The target is a HalX domain-containing protein from Halobacteria, possibly just one domain of it. Its site is almost entirely helical, with many glutamates set among nonpolar side chains.

Target sequence: MLFDEVTDLIDDHSRDELESQLTELRDEQEELAAGYDVESLDEFREQLAEENFSAAELRERRNVIATWEAINTELGLVKHALQLYDDVVELSSPRTDSHSTLA

The binder is a nanobody, starting from: QVQLVESGGGLVQAGGTLKLSCAASGSNSLFLGSAWYRQAPGKQRELVASIRLAGPIEYADSVKGRFTISKDNAENTLYLRMNSLKPEDTAVYYCKARAYDGFFLSDYWGQGTQVTVSS

This is the structural model for those sequences.
Amino acid sequence: MLFDEVTDLIDDHSRDELESQLTELRDEQEELAAGYDVESLDEFREQLAEENFSAAELRERRNVIATWEAINTELGLVKHALQLYDDVVELSSPRTDSHSTLA
Amino acid sequence: QVQLVESGGGLVQAGGTLKLSCAASGSNSLFLGSAWYRQAPGKQRELVASIRLAGPIEYADSVKGRFTISKDNAENTLYLRMNSLKPEDTAVYYCKARAYDGFFLSDYWGQGTQVTVSS
């Protein structure tokens, strides 16, 4: 998890927006797991290795893996952004005026 | 930048069939939640059908048994097959999809395709 990506999220979004995104990403992750009857992306990958898929089915499942990886990555970034939110906002702003939130 | 493009609309006689397609450009993901909406003149936009990435499907009561939503995850394309069309189905049909743009999972709308059903 790169710190620069986390601080970019905090700089570009409110806490409420990040909390909403966290909920949406968790919901999508749960729906993927339920829809493919697996507990995780790792289990989904194990099913792919069972070798009975057509070329089109393999392309579909590779697209699902890439999508699931993007969800997992963003979920991790948003979690860290929420954990660090107040600390990063405070470091990015002088403590003087509400008008001047930048240094 | 994700862009959704609908196609397949047109003029058809009552009882006829059309197939709408919606393709994405600029998406970093498959559609995670996608739907067809429609808006007739002077009416509010309404849900027609929805489908999630993993398959759960819902239909508006007015189209059940006549319309079929589907998606091709190999080609990341959403479809709406419309059978037994009625004049009441005349509307602009919009594709909506939830997709990852590289930063956020967001909802996107197409510009719409006109379906006209003549009696």
């Amino acid at each position: 998890m790169l710190f620069d990506e986390v601080t970019d999220l905090i700089d570009d979004h409110s806490r409420d927006e990040l909390e909403s995104q966290l909920t949406e990403l968790r919901d999508e992750q749960e729906e993927l797991a339920a829809g493919y009857d697996v507990e995780s992306l790792d289990e989904f990958r194990e099913q792919l290795a069972e070798e009975n898929f057509s070329a089109a089915e393999l392309r579909e499942r590779r697209n699902v893996i890439a999508t699931w990886e993007a969800i997992n990555t963003e979920l991790g970034l948003v979690k860290h952004a929420l954990q660090l939110y107040d600390d990063v906002v405070e470091l990015s702003s002088p403590r003087t005026d509400s008008h001047s939130t930048l240094a | 930048q994700v862009q959704l493009v609908e196609s397949g609309g047109g003029l058809v006689q009552a009882g006829g069939t059309l197939k709408l397609s919606c393709a994405a450009s600029g998406s970093n993901s498959l559609f995670l939640g996608s739907a067809w909406y429609r808006q007739a003149p002077g009416k509010q936009r309404e849900l027609v059908a929805s489908i999630r990435l993993a398959g759960p499907i819902e239909y508006a009561d007015s189209v059940k048994g006549r319309f079929t939503i589907s998606k091709d995850n190999a080609e990341n394309t959403l479809y709406l097959r419309m059978n037994s069309l009625k004049p009441e189905d005349t509307a602009v049909y919009y594709c909506k999809a939830r997709a990852y743009d590289g930063f956020f999972l967001s909802d996107y709308w197409g510009q719409g395709t006109q379906v006209t059903v003549s009696s």

Residues are numbered sequentially along each chain, not by an antibody scheme. All structures and outcomes are computed predictions, and none has been confirmed by experiment. Each design is compared with the template, the best design so far.

Problem: What happens when the binder's CDR2 residue Arg52 changes to Tyr?

Solution: A loss is predicted. Arg52 lies against the target's Glu31 and forms a salt bridge with it, which neutral tyrosine cannot do. That may be the cause, but the new complex is too uncertain to read. The template stays.

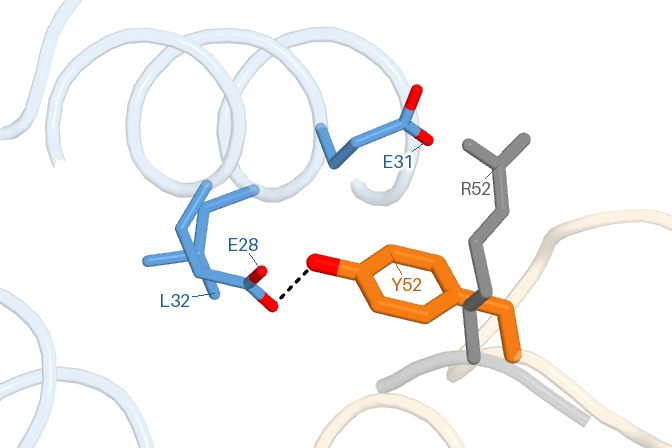
Arg52 to Tyr near target Glu28, Glu31 and Leu32, with the old side chain gray, the new one orange and target residues blue. The close-ups each come from a single predicted structure, whose polar contacts are dashed; the text counts only contacts that most of the models share.

Problem: How does Phe104 to Trp, in CDR3, fare?

Solution: It brings a predicted gain and enters the template. Phenylalanine touches the target's His13 and Gln21; tryptophan keeps both and also reaches Leu9 and Leu18. The larger ring probably covers more nonpolar surface. Next door, the backbone of binder Leu105 gains a hydrogen bond to target Gln21.

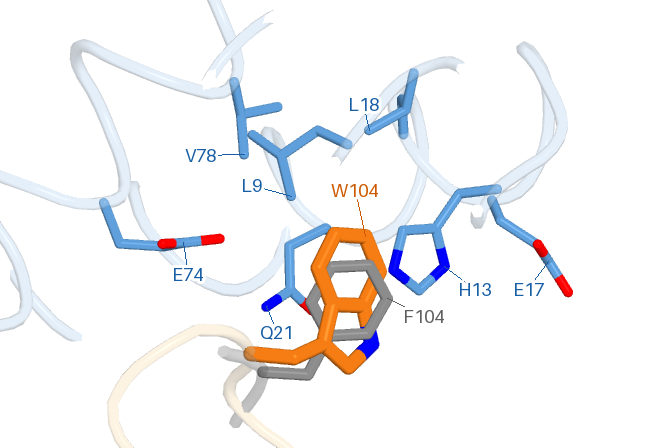
Phe104 to Trp, with target residues including Leu9, His13, Leu18 and Gln21.

Problem: What comes of pairing Leu32 to Tyr in CDR1 with Phe103 to Pro in CDR3?

Solution: The predicted loss is large, and neither is kept. Binder Leu32 rests on target Glu28, Thr67 and Ile71, whereas tyrosine retains only Glu28. Position 103 merely grazes the target before and after, though proline could constrain its loop. Either substitution may be responsible.

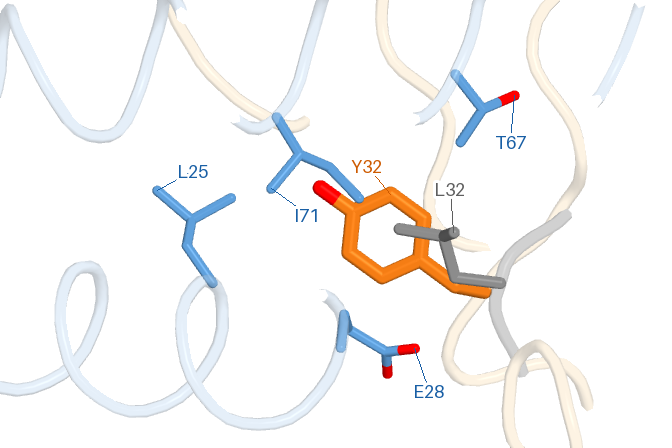
Leu32 to Tyr beside target Leu25, Glu28, Thr67 and Ile71.

Problem: What does Leu105 to Ile do in CDR3?

Solution: It gives a predicted loss, so leucine stays. Both isomers contact target Leu25, but the backbone hydrogen bond to Gln21 disappears. Isoleucine branches closer to the backbone and may shift how the loop sits.

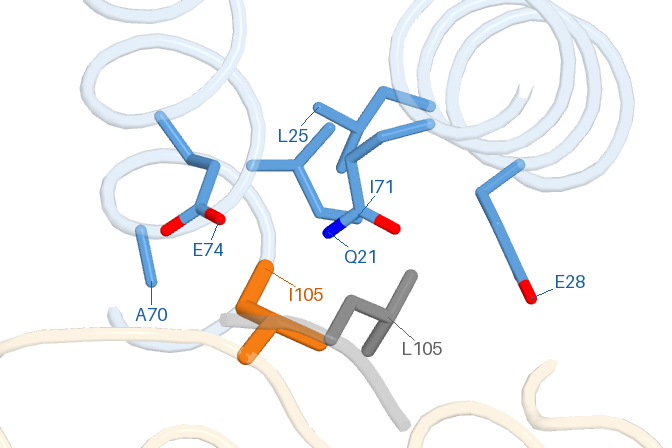
Leu105 to Ile, with target residues including Gln21, Leu25 and Glu28.

Problem: And Tyr100 to Lys, also in CDR3?

Solution: The prediction is a loss, and the template stands. Tyrosine lies on target Ala70 and Glu74 and hydrogen-bonds to the latter. Lysine keeps Ala70 and forms a salt bridge with Glu74, but binder Ala54 leaves target Gly35 and Tyr36. The charge pair apparently fails to repay the lost packing.

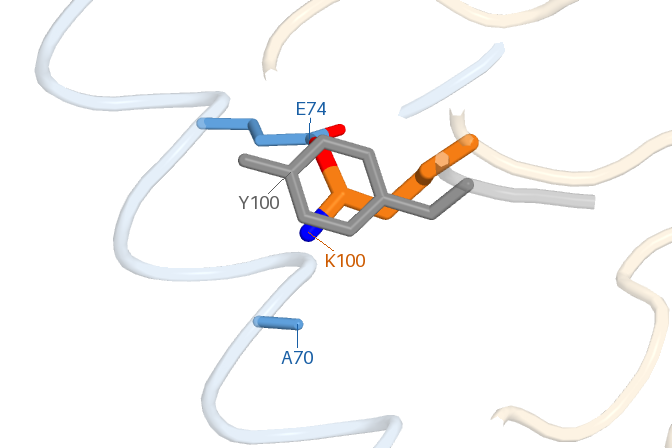
Tyr100 to Lys beside target Ala70 and Glu74.

Problem: What follows from changing the binder's Leu32 to Val?

Solution: A predicted loss follows, and valine is dropped. It touches target Glu28 but no longer Thr67 or Ile71, suggesting that this position needs leucine's reach as well as its nonpolar character.

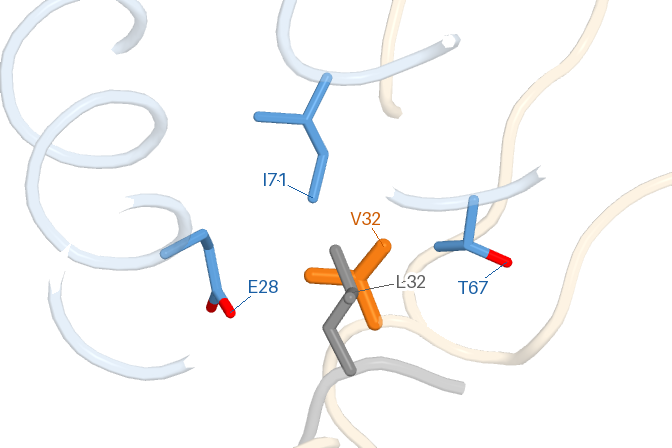
Leu32 to Val near target Glu28, Thr67 and Ile71.

Problem: How does the interface respond to Leu53 to Tyr in CDR2?

Solution: With a large predicted loss, so leucine remains. Leu53 makes a nonpolar contact with the target's Leu32. A bulkier ring bearing a hydroxyl may not fit there, although the variant cannot be placed reliably enough to tell.

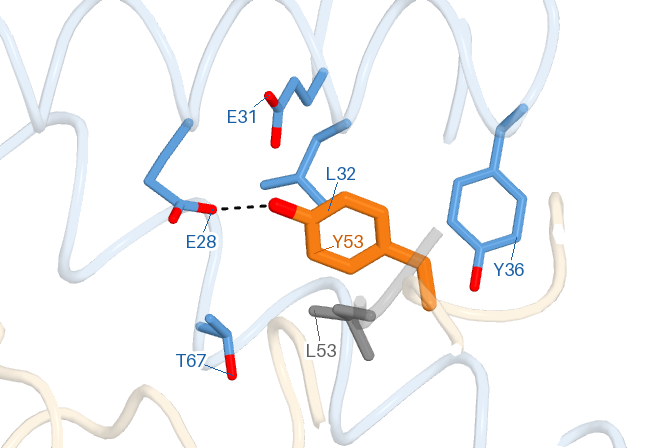
Leu53 to Tyr, with target residues including Leu32, Tyr36 and Thr67.

Problem: What if CDR1 takes both Ser29 to Gly and Leu30 to Met?

Solution: The pair is set aside with a predicted loss. Glycine gives up serine's contact with target Thr67. Leu30 touches target Asn63 and Val64, with a backbone hydrogen bond to Thr67; methionine lies instead on Ala66, Thr67 and Ala70. The binder's framework residues Asn73 and Ala74 also lose backbone hydrogen bonds to target Asn63, which may contribute.

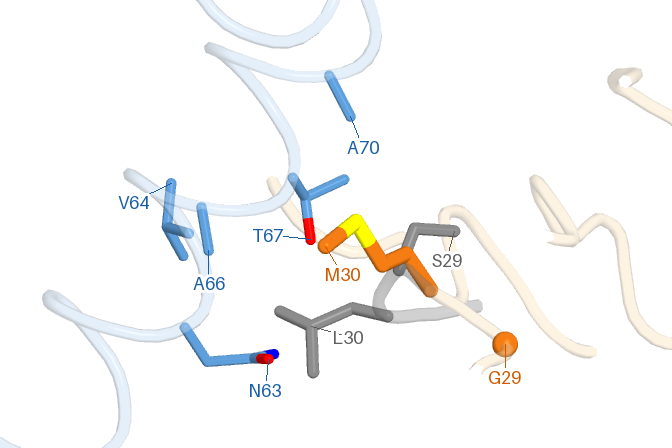
Leu30 to Met and Ser29 to Gly near target Asn63, Val64, Ala66, Thr67 and Ala70.

Problem: What does Leu30 to Met do alone?

Solution: It produces a large predicted loss and is discarded. Methionine retains only target Asn63, and binder Ser29 loses its contact with Thr67. Gly29 therefore seems to soften the cost in the previous design, perhaps by letting the loop reposition methionine.

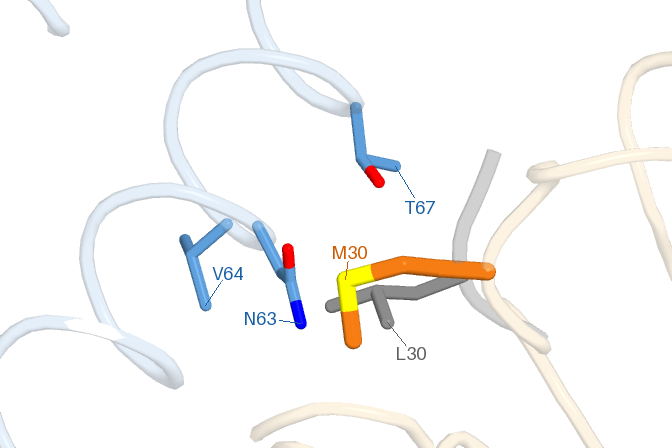
Leu30 to Met beside target Asn63, Val64 and Thr67.

Problem: How do Ala54 to Ser in CDR2 and Tyr100 to Leu in CDR3 fare together?

Solution: They yield a predicted gain, and both join the template. Serine keeps target Gly35 and Tyr36 but leaves Leu32. Leucine keeps Ala70 and trades tyrosine's hydrogen bond to Glu74 for nonpolar contact with Ile71. Binder Leu53 adds a backbone hydrogen bond to target Tyr36 and contact with Val64.

These additions apparently outweigh losing a salt bridge from binder Arg52 to target Glu28 and some framework contacts. Neither substitution can be credited alone.

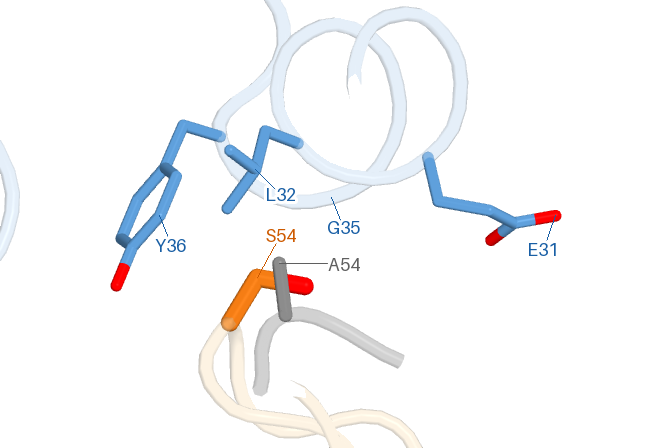
Ala54 to Ser near target Glu31, Leu32, Gly35 and Tyr36.

Problem: On this template, what is the effect of Leu30 to His?

Solution: A gain is predicted, and histidine is carried forward. The side chain moves from target Asn63 and Val64 to Ala66, Thr67 and Ala70. Binder Leu53 now reaches Thr67, and Ser54 hydrogen-bonds to target Glu31. Methionine paired with Gly29 reaches the same patch yet loses, so the flat ring or the changed template may make the difference.

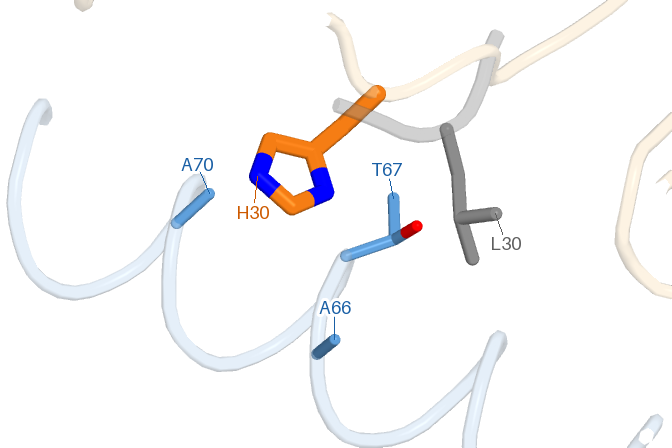
Leu30 to His near target Ala66, Thr67 and Ala70, with the old binder laid onto the new pose.

Problem: How does Leu105 to Ile behave in this setting?

Solution: It shows a predicted loss and is not adopted. Isoleucine keeps leucine's contacts with target Glu24 and Leu25 and adds Glu28, but binder Leu32 comes away from Thr67 and Ile71. An extra local contact may thus cost packing elsewhere.

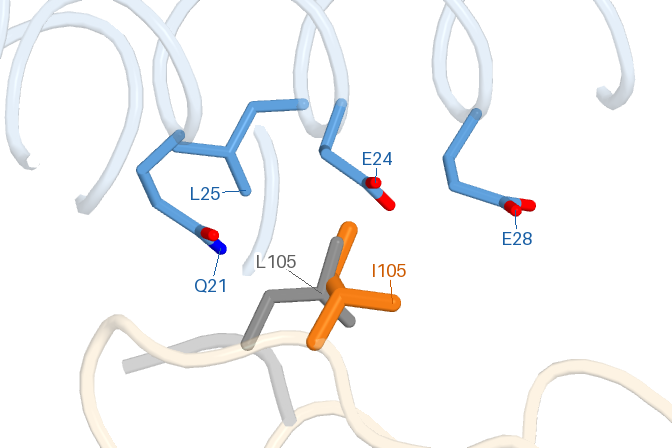
Leu105 to Ile beside target Gln21, Glu24, Leu25 and Glu28.

Problem: What if Pro56 to Ser, in CDR2, accompanies Leu105 to Ile?

Solution: The result is a predicted loss, leaving the template unchanged. Proline and serine both only brush target Glu31. Isoleucine adds Gln21 this time, while binder Leu32 loses target Thr67 and Leu100 loses Glu74. Since isoleucine also loses alone, it is the likelier cause.

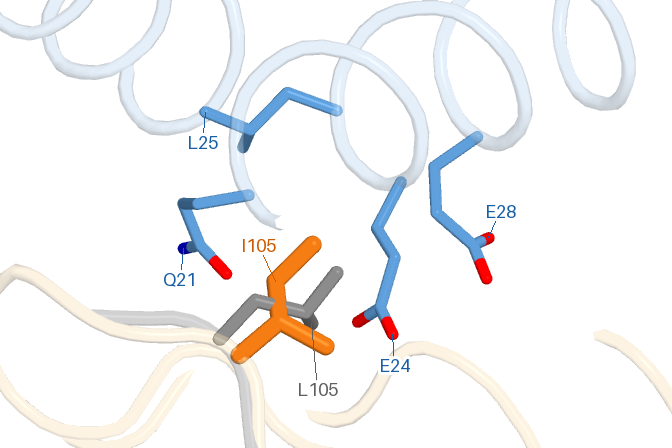
Leu105 to Ile in the paired design, near target Gln21, Glu24, Leu25 and Glu28.

Problem: What does Asp101 to Tyr do in CDR3?

Solution: The prediction is essentially unchanged, and aspartate stays. Neither residue makes a lasting contact with the target, which probably explains why so different a side chain matters so little.

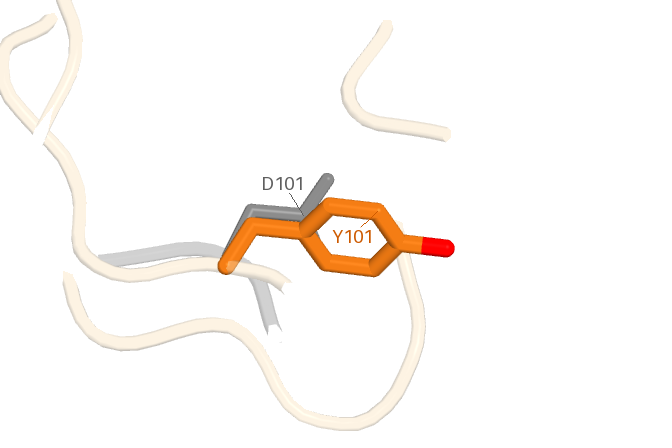
Asp101 to Tyr, with no target residue close enough to be drawn.

Problem: And Phe103 to Leu, in the same loop?

Solution: It comes out about level, so the template keeps phenylalanine. The ring touches target Thr73, whereas leucine touches Ala70 and Glu74, seemingly an even exchange.

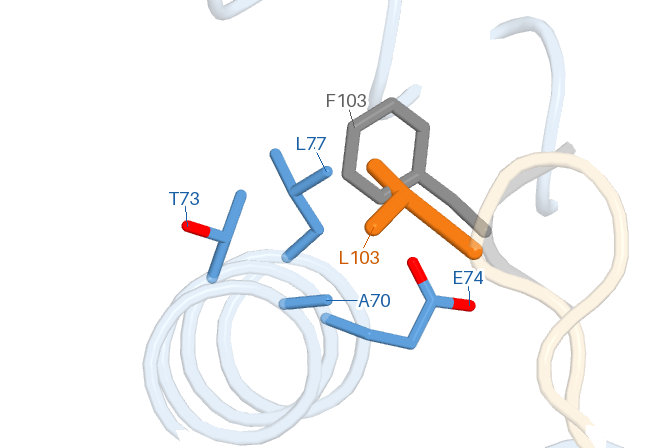
Phe103 to Leu near target Ala70, Thr73, Glu74 and Leu77.

Problem: What results from Ser54 to Thr together with Leu100 to Ile?

Solution: Neither gain nor loss is predicted, and the template stands. Threonine adds contact with target Leu32 but lacks serine's hydrogen bond to Glu31, and binder Leu53 loses its bond to Tyr36. Isoleucine holds target Ala70 and Ile71 without Glu74. These effects may be small or may cancel.

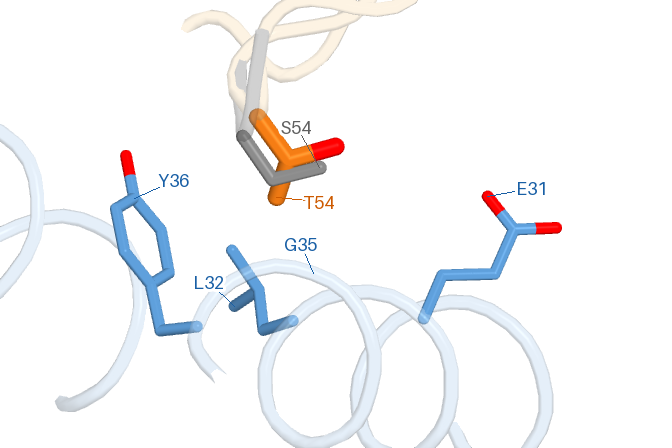
Ser54 to Thr beside target Glu31, Leu32, Gly35 and Tyr36.

The best design overall carries Leu30 to His, Ala54 to Ser, Tyr100 to Leu and Phe104 to Trp. It shows a large predicted gain over the start, with a confidently modelled interface.

Final sequence: QVQLVESGGGLVQAGGTLKLSCAASGSNSHFLGSAWYRQAPGKQRELVASIRLSGPIEYADSVKGRFTISKDNAENTLYLRMNSLKPEDTAVYYCKARALDGFWLSDYWGQGTQVTVSS

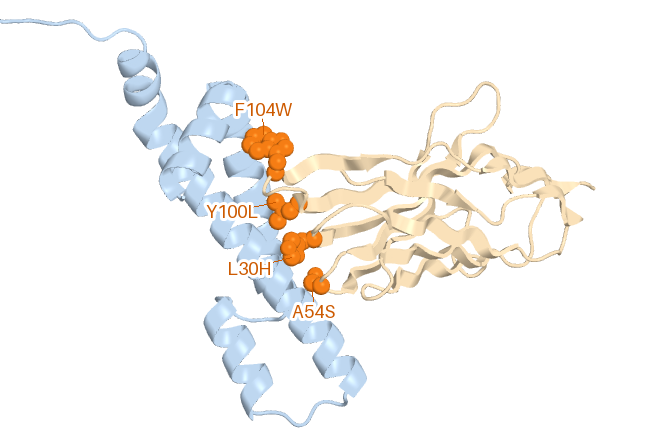
The final complex, with the target pale blue, the binder pale orange and side chains that differ from the start as orange spheres.

What, then, does this target want? The predictions favor well-fitted nonpolar packing, supported by arginines facing its glutamates. In CDR3, they favor a large aromatic, Trp104, against target Leu9, His13 and Leu18, with Leu105 on target Leu25 and an aliphatic residue at 100 over Ala70 and Ile71, tested together with a small hydroxyl-bearing residue at 54.

In the other loops, they favor His30 over target Ala66, Thr67 and Ala70, binder Leu32 reaching Thr67 and Ile71, and Leu53 against the target's Leu32 and Val64. Arg52 pairs with target Glu31, and Arg98, never varied, with Glu24 and Glu28. Binder positions 101 and 103 appear more tolerant.

The predictions disfavor tyrosine at binder positions 52 and 53, valine at 32, methionine at 30, isoleucine at 105, and Tyr32 combined with Pro103. Lysine at 100 also loses, so even on this acidic surface a new salt bridge does not assure a predicted gain.